Engineer: A tryptophan sits among the nonpolar helical side chains of this site on a MarR family winged helix-turn-helix transcriptional regulator from Methanobacterium petrolearium.

The target sequence is MNLTEGQVPCLVALSKKEQLTQDDLAKMFHIDKGTIARSIQKLEDKKLVQRVQDPVNRRRYRLSLTEKGEKIIPEILNAEKKWEDTIFKNFSPEEHSLLVEGVEALAKNSLDISKK

The starting design, a 63-residue minibinder, is MYEYLVILYNVAKERPDSPFARRLVKVLLKLIPSFMEVLREEVGGDIFADEIEEAEEEAEENN

A model of the two together, with the target as the first chain:
């Protein structure tokens, strides 16, 4: 069972891309459909995310940030930076950059393998 | 960077027979809660309390 809800990653993804659906987010983060549905419902209950009916497929909804959701994005990004600075405090800037790039590449490759 | 760790955790959990995946899960069960502590401090404590509590509980259960 996948217990990581992914509320924070979903908010950040919605701040960067338009027209994302629940299925898009599930694939982006490798989260099962039940878990992603609960995460989106919680974000909607908190008034951070809203559903907009897809004009092309009216049985689907696109997700977007509310005004409240947009306002917390800088706070989340600041928390990520502060956390990242803490876990890399003994690393040179070059080592930090290489490790971040490596983690990004590994995550992307792991998704490709899992989809097969 | 945090989003990539979430991806790795979700993928690695599905490979319990892989020694590498099990080691990666153990590391991520420490890193993810450490981000949640910073999130609690920086984003006004109630907004993500539910996700923070679930992440801490999962880390304890797998430790």
């Amino acid at each position: 069972m996948n217990l990581t809800e992914g509320q924070v990653p979903c908010l950040v993804a919605l701040s960067k891309k338009e027209q994302l659906t629940q299925d898009d987010l599930a694939k982006m983060f490798h989260i099962d459909k039940g878990t992603i549905a609960r995460s989106i419902q919680k974000l909607e209950d908190k008034k951070l995310v809203q559903r907009v009916q897809d004009p092309v497929n009216r049985r689907r909804y696109r997700l977007s940030l509310t005004e409240k959701g947009e306002k917390i994005i800088p706070e989340i990004l600041n928390a990520e930076k502060k956390w990242e600075d803490t876990i890399f405090k003994n690393f040179s800037p070059e080592e930090h950059s290489l490790l971040v790039e490596g983690v990004e590449a590994l995550a992307k490759n792991s998704l490709d393998i899992s989809k097969k | 960077m945090y989003e990539y760790l979430v991806i790795l955790y979700n993928v690695a959990k599905e490979r319990p027979d892989s020694p590498f995946a099990r080691r990666l899960v153990k590391v991520l069960l420490k890193l993810i809660p450490s981000f949640m502590e910073v999130l609690r401090e920086e984003v006004g404590g109630d907004i993500f309390a539910d996700e923070i509590e679930e992440a801490e509980e999962e880390a304890e259960e797998n430790n």

Analyst: That is the target's Trp83, bordered by the binder's first two helices. All structures and binding effects we discuss are computed predictions, not measurements.

Engineer: Each step mutates the working design, the best binder so far. Does asparagine in place of Met1, with isoleucine for Leu8 and tryptophan for Leu39, bind more strongly than the start?

Analyst: No, it is predicted to be far weaker. At the binder's tip, asparagine hydrogen-bonds to target Glu84 but gives up methionine's contact with target Phe88, probably a poor trade on a greasy patch. Ile8 keeps leucine's partners, and Trp39 reaches target Val8 and Ile76.

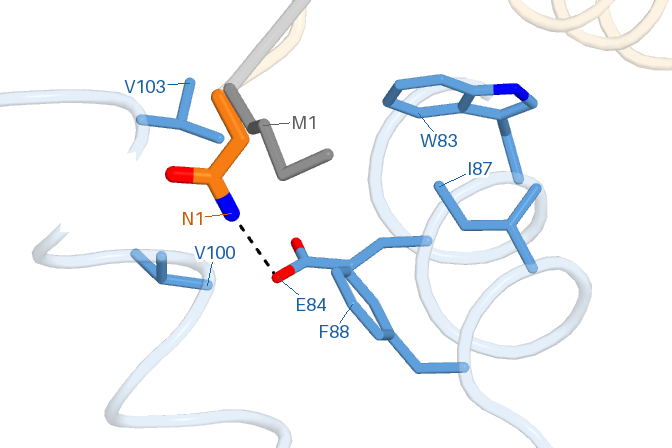
Asparagine (new, orange) replaces Met1 (old, gray) near target Glu84, Phe88 and Val100 (blue). Each close-up shows one of several predicted models, with close polar atoms joined by dashes; the description keeps to bonds found in a majority of the models.

Engineer: Would you expect glutamine in place of Glu3, tryptophan for Tyr9, tyrosine for Leu31 and valine for Ile47 to help engagement?

Analyst: No, they should hinder it greatly. Glutamine would remove a negative charge near target Glu80, but the complex cannot be modelled confidently, so no contacts explain the loss.

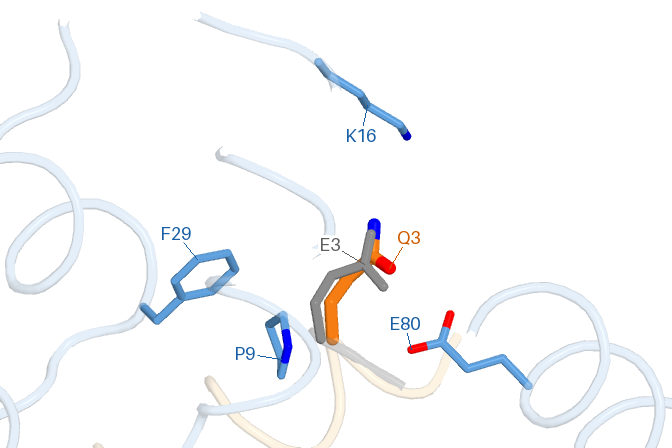
Glutamine replaces Glu3 near target Pro9, Phe29 and Glu80.

Engineer: Categorise phenylalanine in place of Tyr2, valine for Ser34, tryptophan for Leu39 and serine for Phe48.

Analyst: Affinity-reducing, by prediction. Phe2 keeps tyrosine's partners, while Val34 loses a hydrogen bond to target Trp83. The likeliest cost is in the binder's loop, where little Ser48 cannot cover target Val8, Leu11, Ile72 and Ile76 as the ring does.

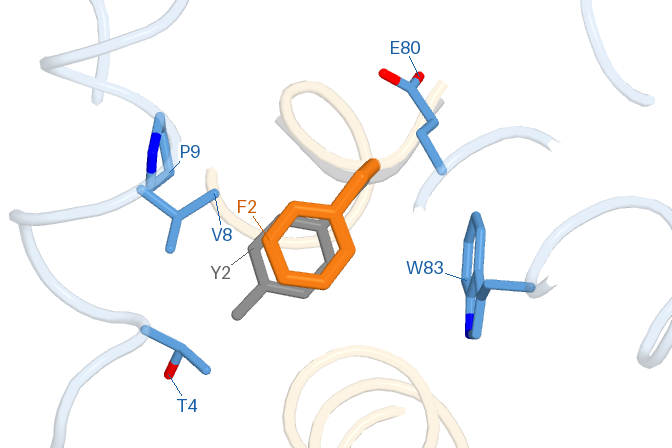
Phenylalanine replaces Tyr2 beside target Val8, Pro9, Glu80 and Trp83.

Engineer: Is the binder stronger with arginine in place of Tyr4, arginine for Leu8, alanine for Val38 and lysine for Glu42?

Analyst: No, much weaker in the predictions. Arg4 forms a salt bridge with target Glu104, but Arg8 brings charge against nonpolar target Leu106. Ala38 offers target Trp83 less surface, and Lys42 turns a salt bridge with target Lys82 into a likely repulsion.

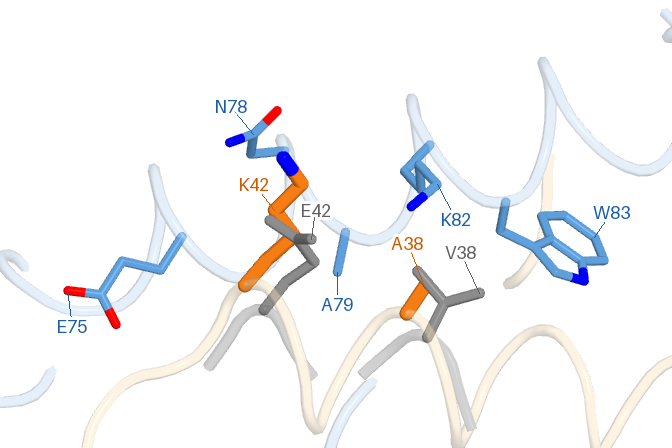
Lysine replaces Glu42 and alanine replaces Val38 near target Ala79, Lys82 and Trp83.

Engineer: Would you expect phenylalanine in place of Tyr2, aspartate for Tyr4, methionine for Ala12 and threonine for Val38 to help?

Analyst: Yes, they should help, and this becomes the working design. Phe2 touches fewer residues, but its backbone and that of binder Met1 now hydrogen-bond to target Glu80, perhaps seating the first helix better. Asp4 loses a hydrogen bond to target Glu104, Met12 grazes target Ser110, and Thr38 keeps valine's partners. No single mutation can take the credit.

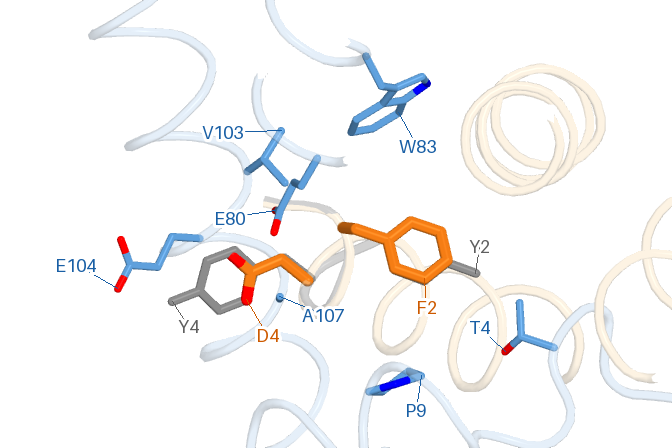
Phenylalanine replaces Tyr2 and aspartate replaces Tyr4 near target Pro9, Glu80 and Glu104.

Engineer: Categorise leucine in place of Ile7, valine for Leu8, leucine for Tyr9 and valine for Thr38.

Analyst: Predicted to be affinity-reducing. Positions 7, 8 and 38 keep their partners, but Leu9 lets go of target Asn2 and Leu3, which the tyrosine ring covers. The backbone bonds to target Glu80 also disappear, so the first helix may sit less well.

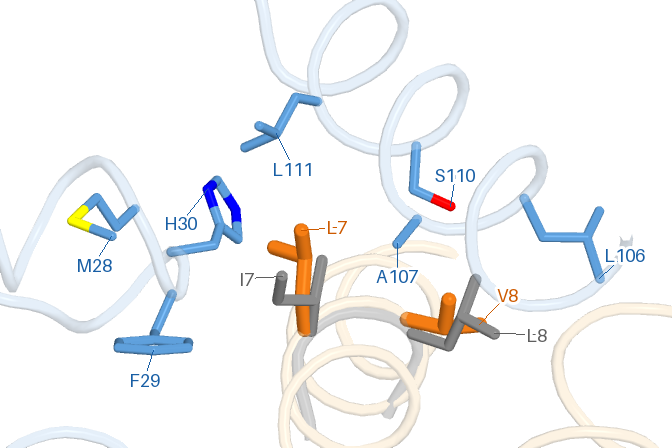
Leucine replaces Ile7 and valine replaces Leu8 near target Phe29, Leu106 and Ala107.

Engineer: Is binding stronger with methionine in place of Lys13, glutamine for Glu42 and serine for Glu54?

Analyst: Yes, it is predicted to be stronger, and all three carry forward into the working design. Met13 gives up hydrogen bonds to target Met1 and Asn2, while Gln42 and Ser54 lose salt bridges to target Lys82 and Lys42. Ser54 does remove a negative charge beside target Glu5, and binder Phe2 regains target Trp83. That relief and added nonpolar contact may outweigh the lost polar bonds.

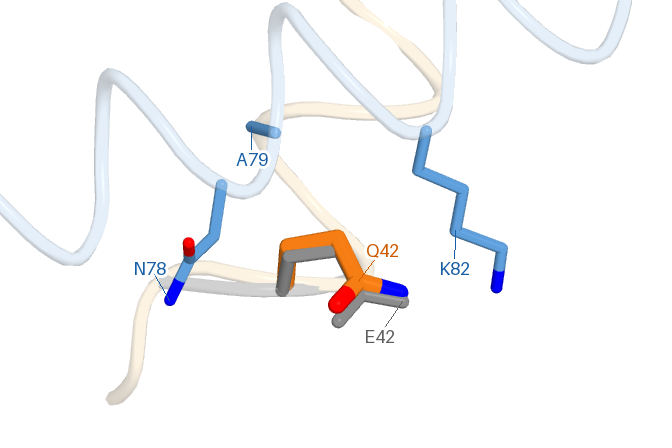
Glutamine replaces Glu42 beside target Asn78, Ala79 and Lys82.

Engineer: Would you expect arginine in place of Glu3, alanine for Asp4, aspartate for Pro33 and arginine for Glu58 to help?

Analyst: No, they should hinder engagement badly. Arg3 escapes target Glu80 only to meet another like charge, target Lys16, and loses target Pro9 and Val12. Arg58 pairs with target Glu5 but releases the target's first three residues, a plausible cost. Ala4 sheds a repulsion with target Glu104, and Asp33 touches nothing steadily.

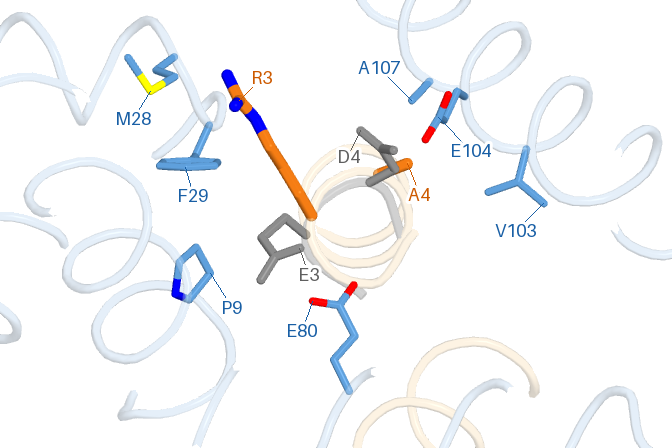
Arginine replaces Glu3 and alanine replaces Asp4 near target Pro9, Phe29, Glu80 and Glu104.

Engineer: Categorise isoleucine in place of Leu8, lysine for Tyr9 and tyrosine for Ala55.

Analyst: Strongly affinity-reducing, as modelled. Ile8 retains target Leu106 and Ala107, and Tyr55 finds no lasting partner. Lys9 bridges to target Glu5, but it leaves target Leu3, as do binder Leu29 and Ile32. Covering that leucine may be worth more than the ion pair.

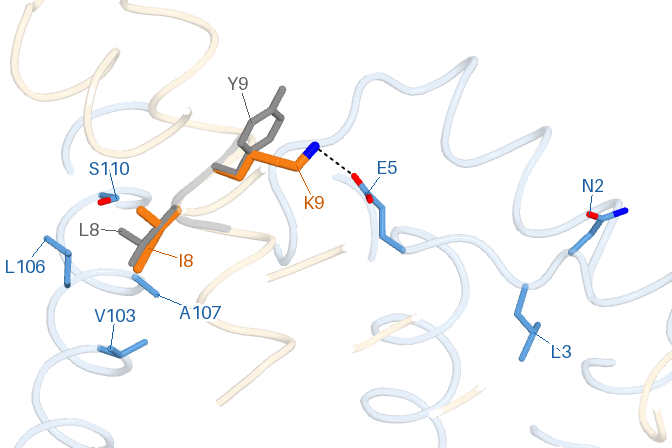
Isoleucine replaces Leu8 and lysine replaces Tyr9 near target Leu3, Glu5 and Leu106.

Engineer: Is the variant with aspartate in place of Glu14, valine for Pro33 and methionine for Ile47 stronger?

Analyst: No, the prediction is weaker. Shorter Asp14 still hydrogen-bonds to target His30 but no longer lies against it. Met47 keeps the loop's backbone bond to target Lys46 yet loses target Ile72, and Val33 has no steady contact. Thinner packing may explain it.

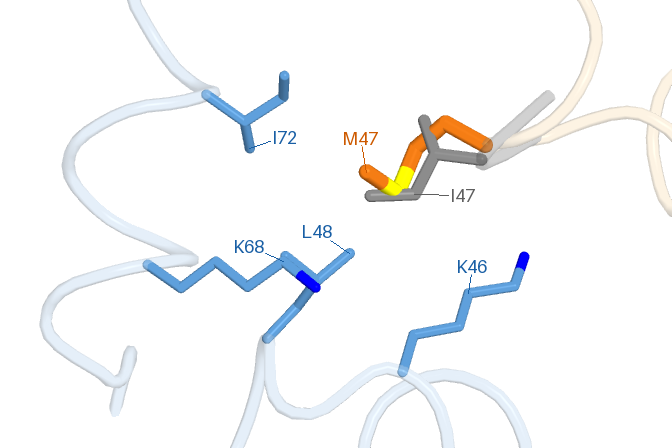
Methionine replaces Ile47 near target Lys46, Leu48 and Ile72.

Engineer: Would you expect leucine in place of Ile7, isoleucine for Leu24, leucine for Ser54 and aspartate for Glu58 to help?

Analyst: No, they should hinder it severely. Leu7 loses target Leu111, and Asp58, in the third helix, seems too short to hold the target's N-terminus or bond to its Leu3 backbone. Positions 24 and 54 have little contact before or after.

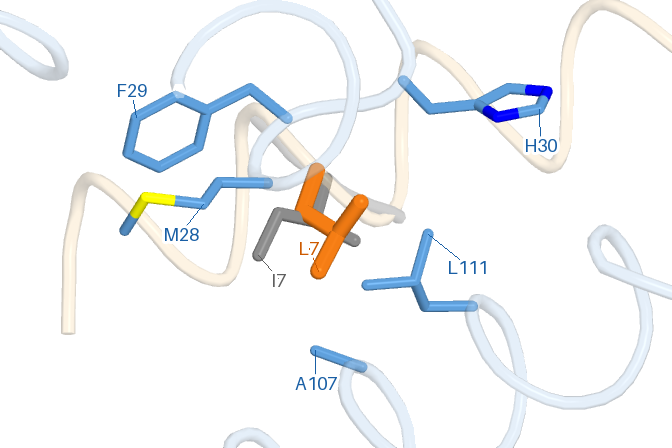
Leucine replaces Ile7 near target Phe29, Ala107 and Leu111.

Engineer: Categorise tyrosine in place of Arg15, arginine for Glu37, glutamate for Gln42 and tyrosine for Ala55.

Analyst: Affinity-reducing in the predictions, despite gains. Tyr15 meets target Ile113, Tyr55 meets target Thr4 and Glu5, and Glu42 restores the salt bridge to target Lys82, while Arg37 stays clear. However, binder Phe2 slips off target Glu80 and Trp83, suggesting that additions at the rim cannot repay losses at the centre.

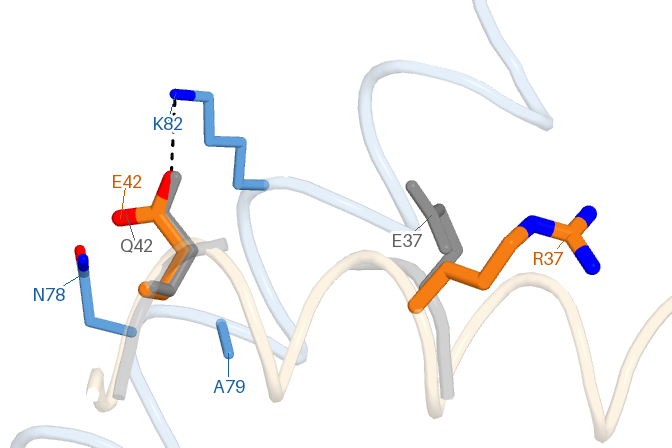
Glutamate replaces Gln42 and arginine replaces Glu37, shown with target Asn78, Ala79 and Lys82.

Engineer: Does threonine in place of Ile7, with threonine for Leu8, isoleucine for Leu29 and glutamate for Ile47, make a stronger binder?

Analyst: No, a far weaker one by prediction. Thr7 adds a hydrogen bond to the backbone of target Met28, but Thr8 loses target Ala107, Ile29 loses target Leu3, and Glu47 detaches altogether. Polar side chains probably suit the greasy surfaces facing positions 7, 8 and 47 poorly.

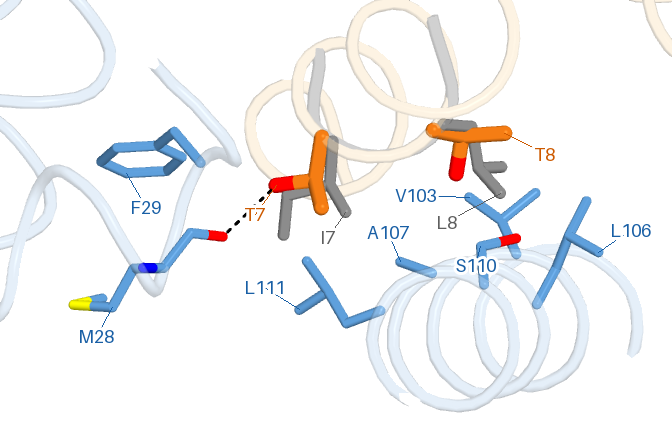
Threonines replace Ile7 and Leu8 near target Met28, Phe29, Leu106 and Ala107.

Engineer: Would you expect aspartate in place of Glu14, threonine for Leu29 and methionine for Ile47 to help?

Analyst: No, they should hinder engagement. Asp14 again keeps only its hydrogen bond to target His30, Thr29 merely brushes target Leu3, and Met47 leaves target Leu48 and Ile72. Each loses packing, so the blame cannot be divided.

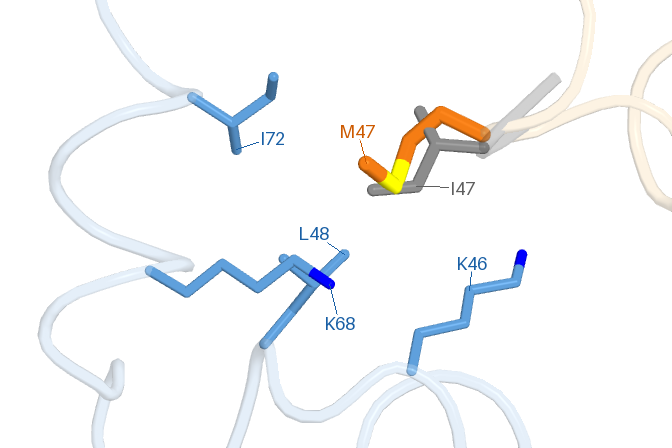
Methionine replaces Ile47, shown with target Lys46, Leu48 and Ile72.

Engineer: Categorise alanine in place of Phe2, threonine for Leu5, aspartate for Glu14 and tyrosine for Leu31.

Analyst: Sharply affinity-reducing, as computed. Ala2 loses target Pro9, and Thr5 hardly reaches target Trp83, whose broad ring probably needs larger nonpolar neighbours. Tyr31 gains a backbone hydrogen bond to that tryptophan, while Asp14 again lies less snugly on target His30.

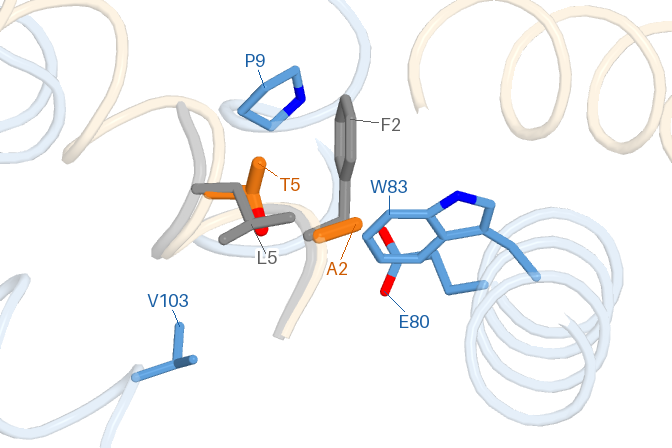
Alanine replaces Phe2 and threonine replaces Leu5 near target Pro9, Glu80 and Trp83.

Engineer: Is binding stronger with isoleucine in place of Leu8, methionine for Ile47 and tyrosine for Ala55?

Analyst: No, it is predicted to be much weaker. Met47 loses target Leu48, Tyr55 gains target Thr4 and a backbone bond to target Glu5, and binder Tyr9 leaves target Asn2 and Leu3. Ile8 keeps leucine's partners, yet every variant carrying it falls steeply. Its branching near the backbone may fit badly, though the contacts do not show this.

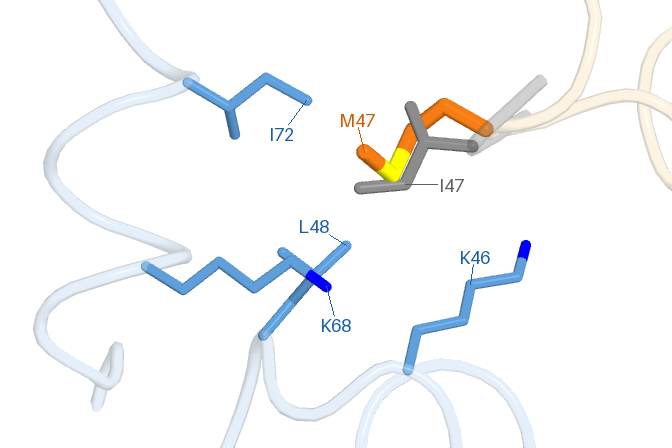
Methionine replaces Ile47 beside target Lys46, Leu48 and Ile72.

Engineer: Would you expect methionine in place of Phe2, phenylalanine for Leu8, methionine for Leu31 and glycine for Asp50 to help?

Analyst: No, they should hinder it greatly. Met2 leaves target Pro9 and Glu80, Phe8 trades target Ala107 for Ser110, and Met31 trades target Ile87 for Trp83. Gly50 forfeits a hydrogen bond to target Gln7 and a salt bridge to target Lys46, and may also loosen the third helix.

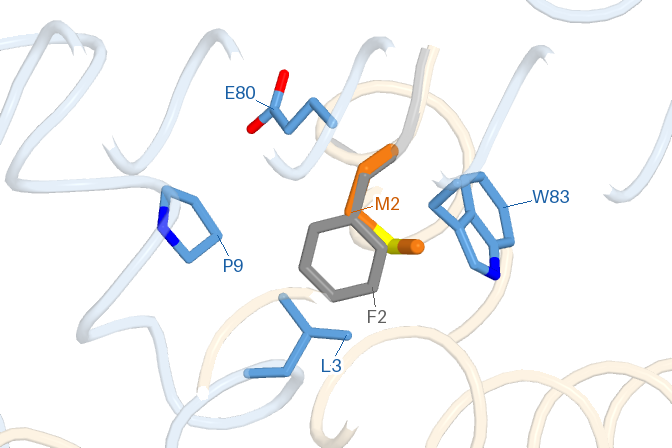
Methionine replaces Phe2 near target Leu3, Pro9, Glu80 and Trp83.

Engineer: Categorise lysine in place of Leu31, arginine for Phe35 and glutamine for Glu41.

Analyst: Heavily affinity-reducing by prediction, with no trustworthy model of the complex. Leu31 normally touches target Ile87, and Phe35 lies against target Val8, Ala79 and Trp83, so charges there plausibly disrupt the nonpolar core. Glu41 has no steady contact to lose.

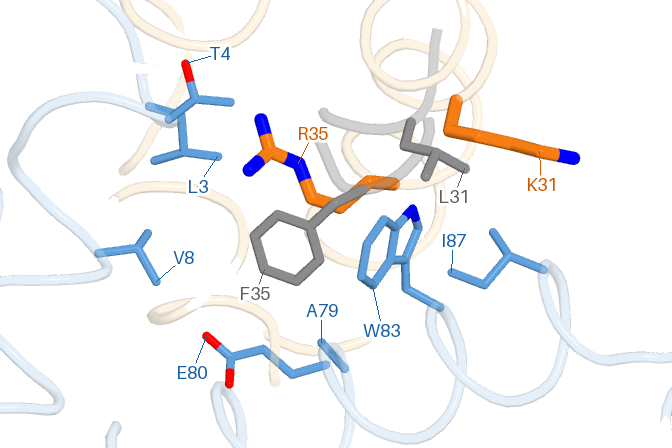
Arginine replaces Phe35 and lysine replaces Leu31 near target Val8, Trp83 and Ile87.

Engineer: Is the binder stronger with tyrosine in place of Glu3, phenylalanine for Val6, glutamine for Glu41 and glycine for Glu58?

Analyst: No, far weaker as modelled. Tyr3 adds a hydrogen bond to target Lys16, Phe6 adds target Gly6 and Phe29, and Gln41 remains out of contact. Gly58, though, surrenders the hold on the target's N-terminus. That loss, or crowding by the new rings, could be responsible.

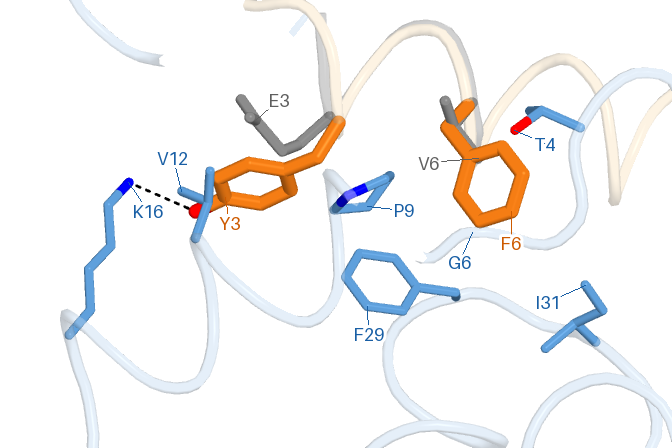
Tyrosine replaces Glu3 and phenylalanine replaces Val6 near target Pro9, Lys16 and Phe29.

Engineer: Which design is best overall?

Analyst: The working design from step seven, predicted to bind far better than the start, with a confidently modelled interface. It carries Phe2, Asp4, Met12, Met13, Thr38, Gln42 and Ser54.

Its sequence is MFEDLVILYNVMMERPDSPFARRLVKVLLKLIPSFMETLREQVGGDIFADEIESAEEEAEENN

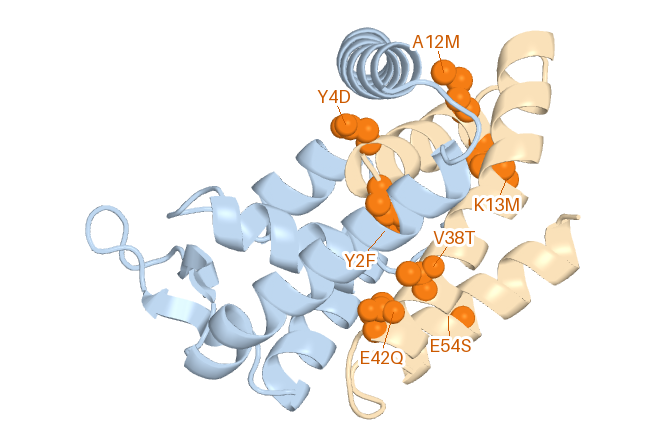
The whole final complex, with the target pale blue, the binder pale orange and side chains that differ from the start as orange spheres.

Engineer: What does this target want from a binder?

Analyst: Mutations always come in groups, so single preferences are inferences. The predictions favor nonpolar cover around target Trp83 and Ile87, from binder Met1, Phe2, Leu5, Leu31 and Phe35. They favor binder Ile7 and Leu8 against target Phe29, Leu106, Ala107 and Leu111, and binder Ile47 and Phe48 on the patch around target Ile72.

At the edges, they favor binder Tyr9 and Leu29 over target Leu3, long glutamates at binder positions 14 and 58 to reach target His30 and the N-terminus, and binder Asp50 beside target Gln7 and Lys46. Neutral side chains serve at binder positions 42 and 54. The predictions disfavor charging or shrinking the nonpolar core, replacing binder Leu8 even conservatively, and trading established packing for a new salt bridge.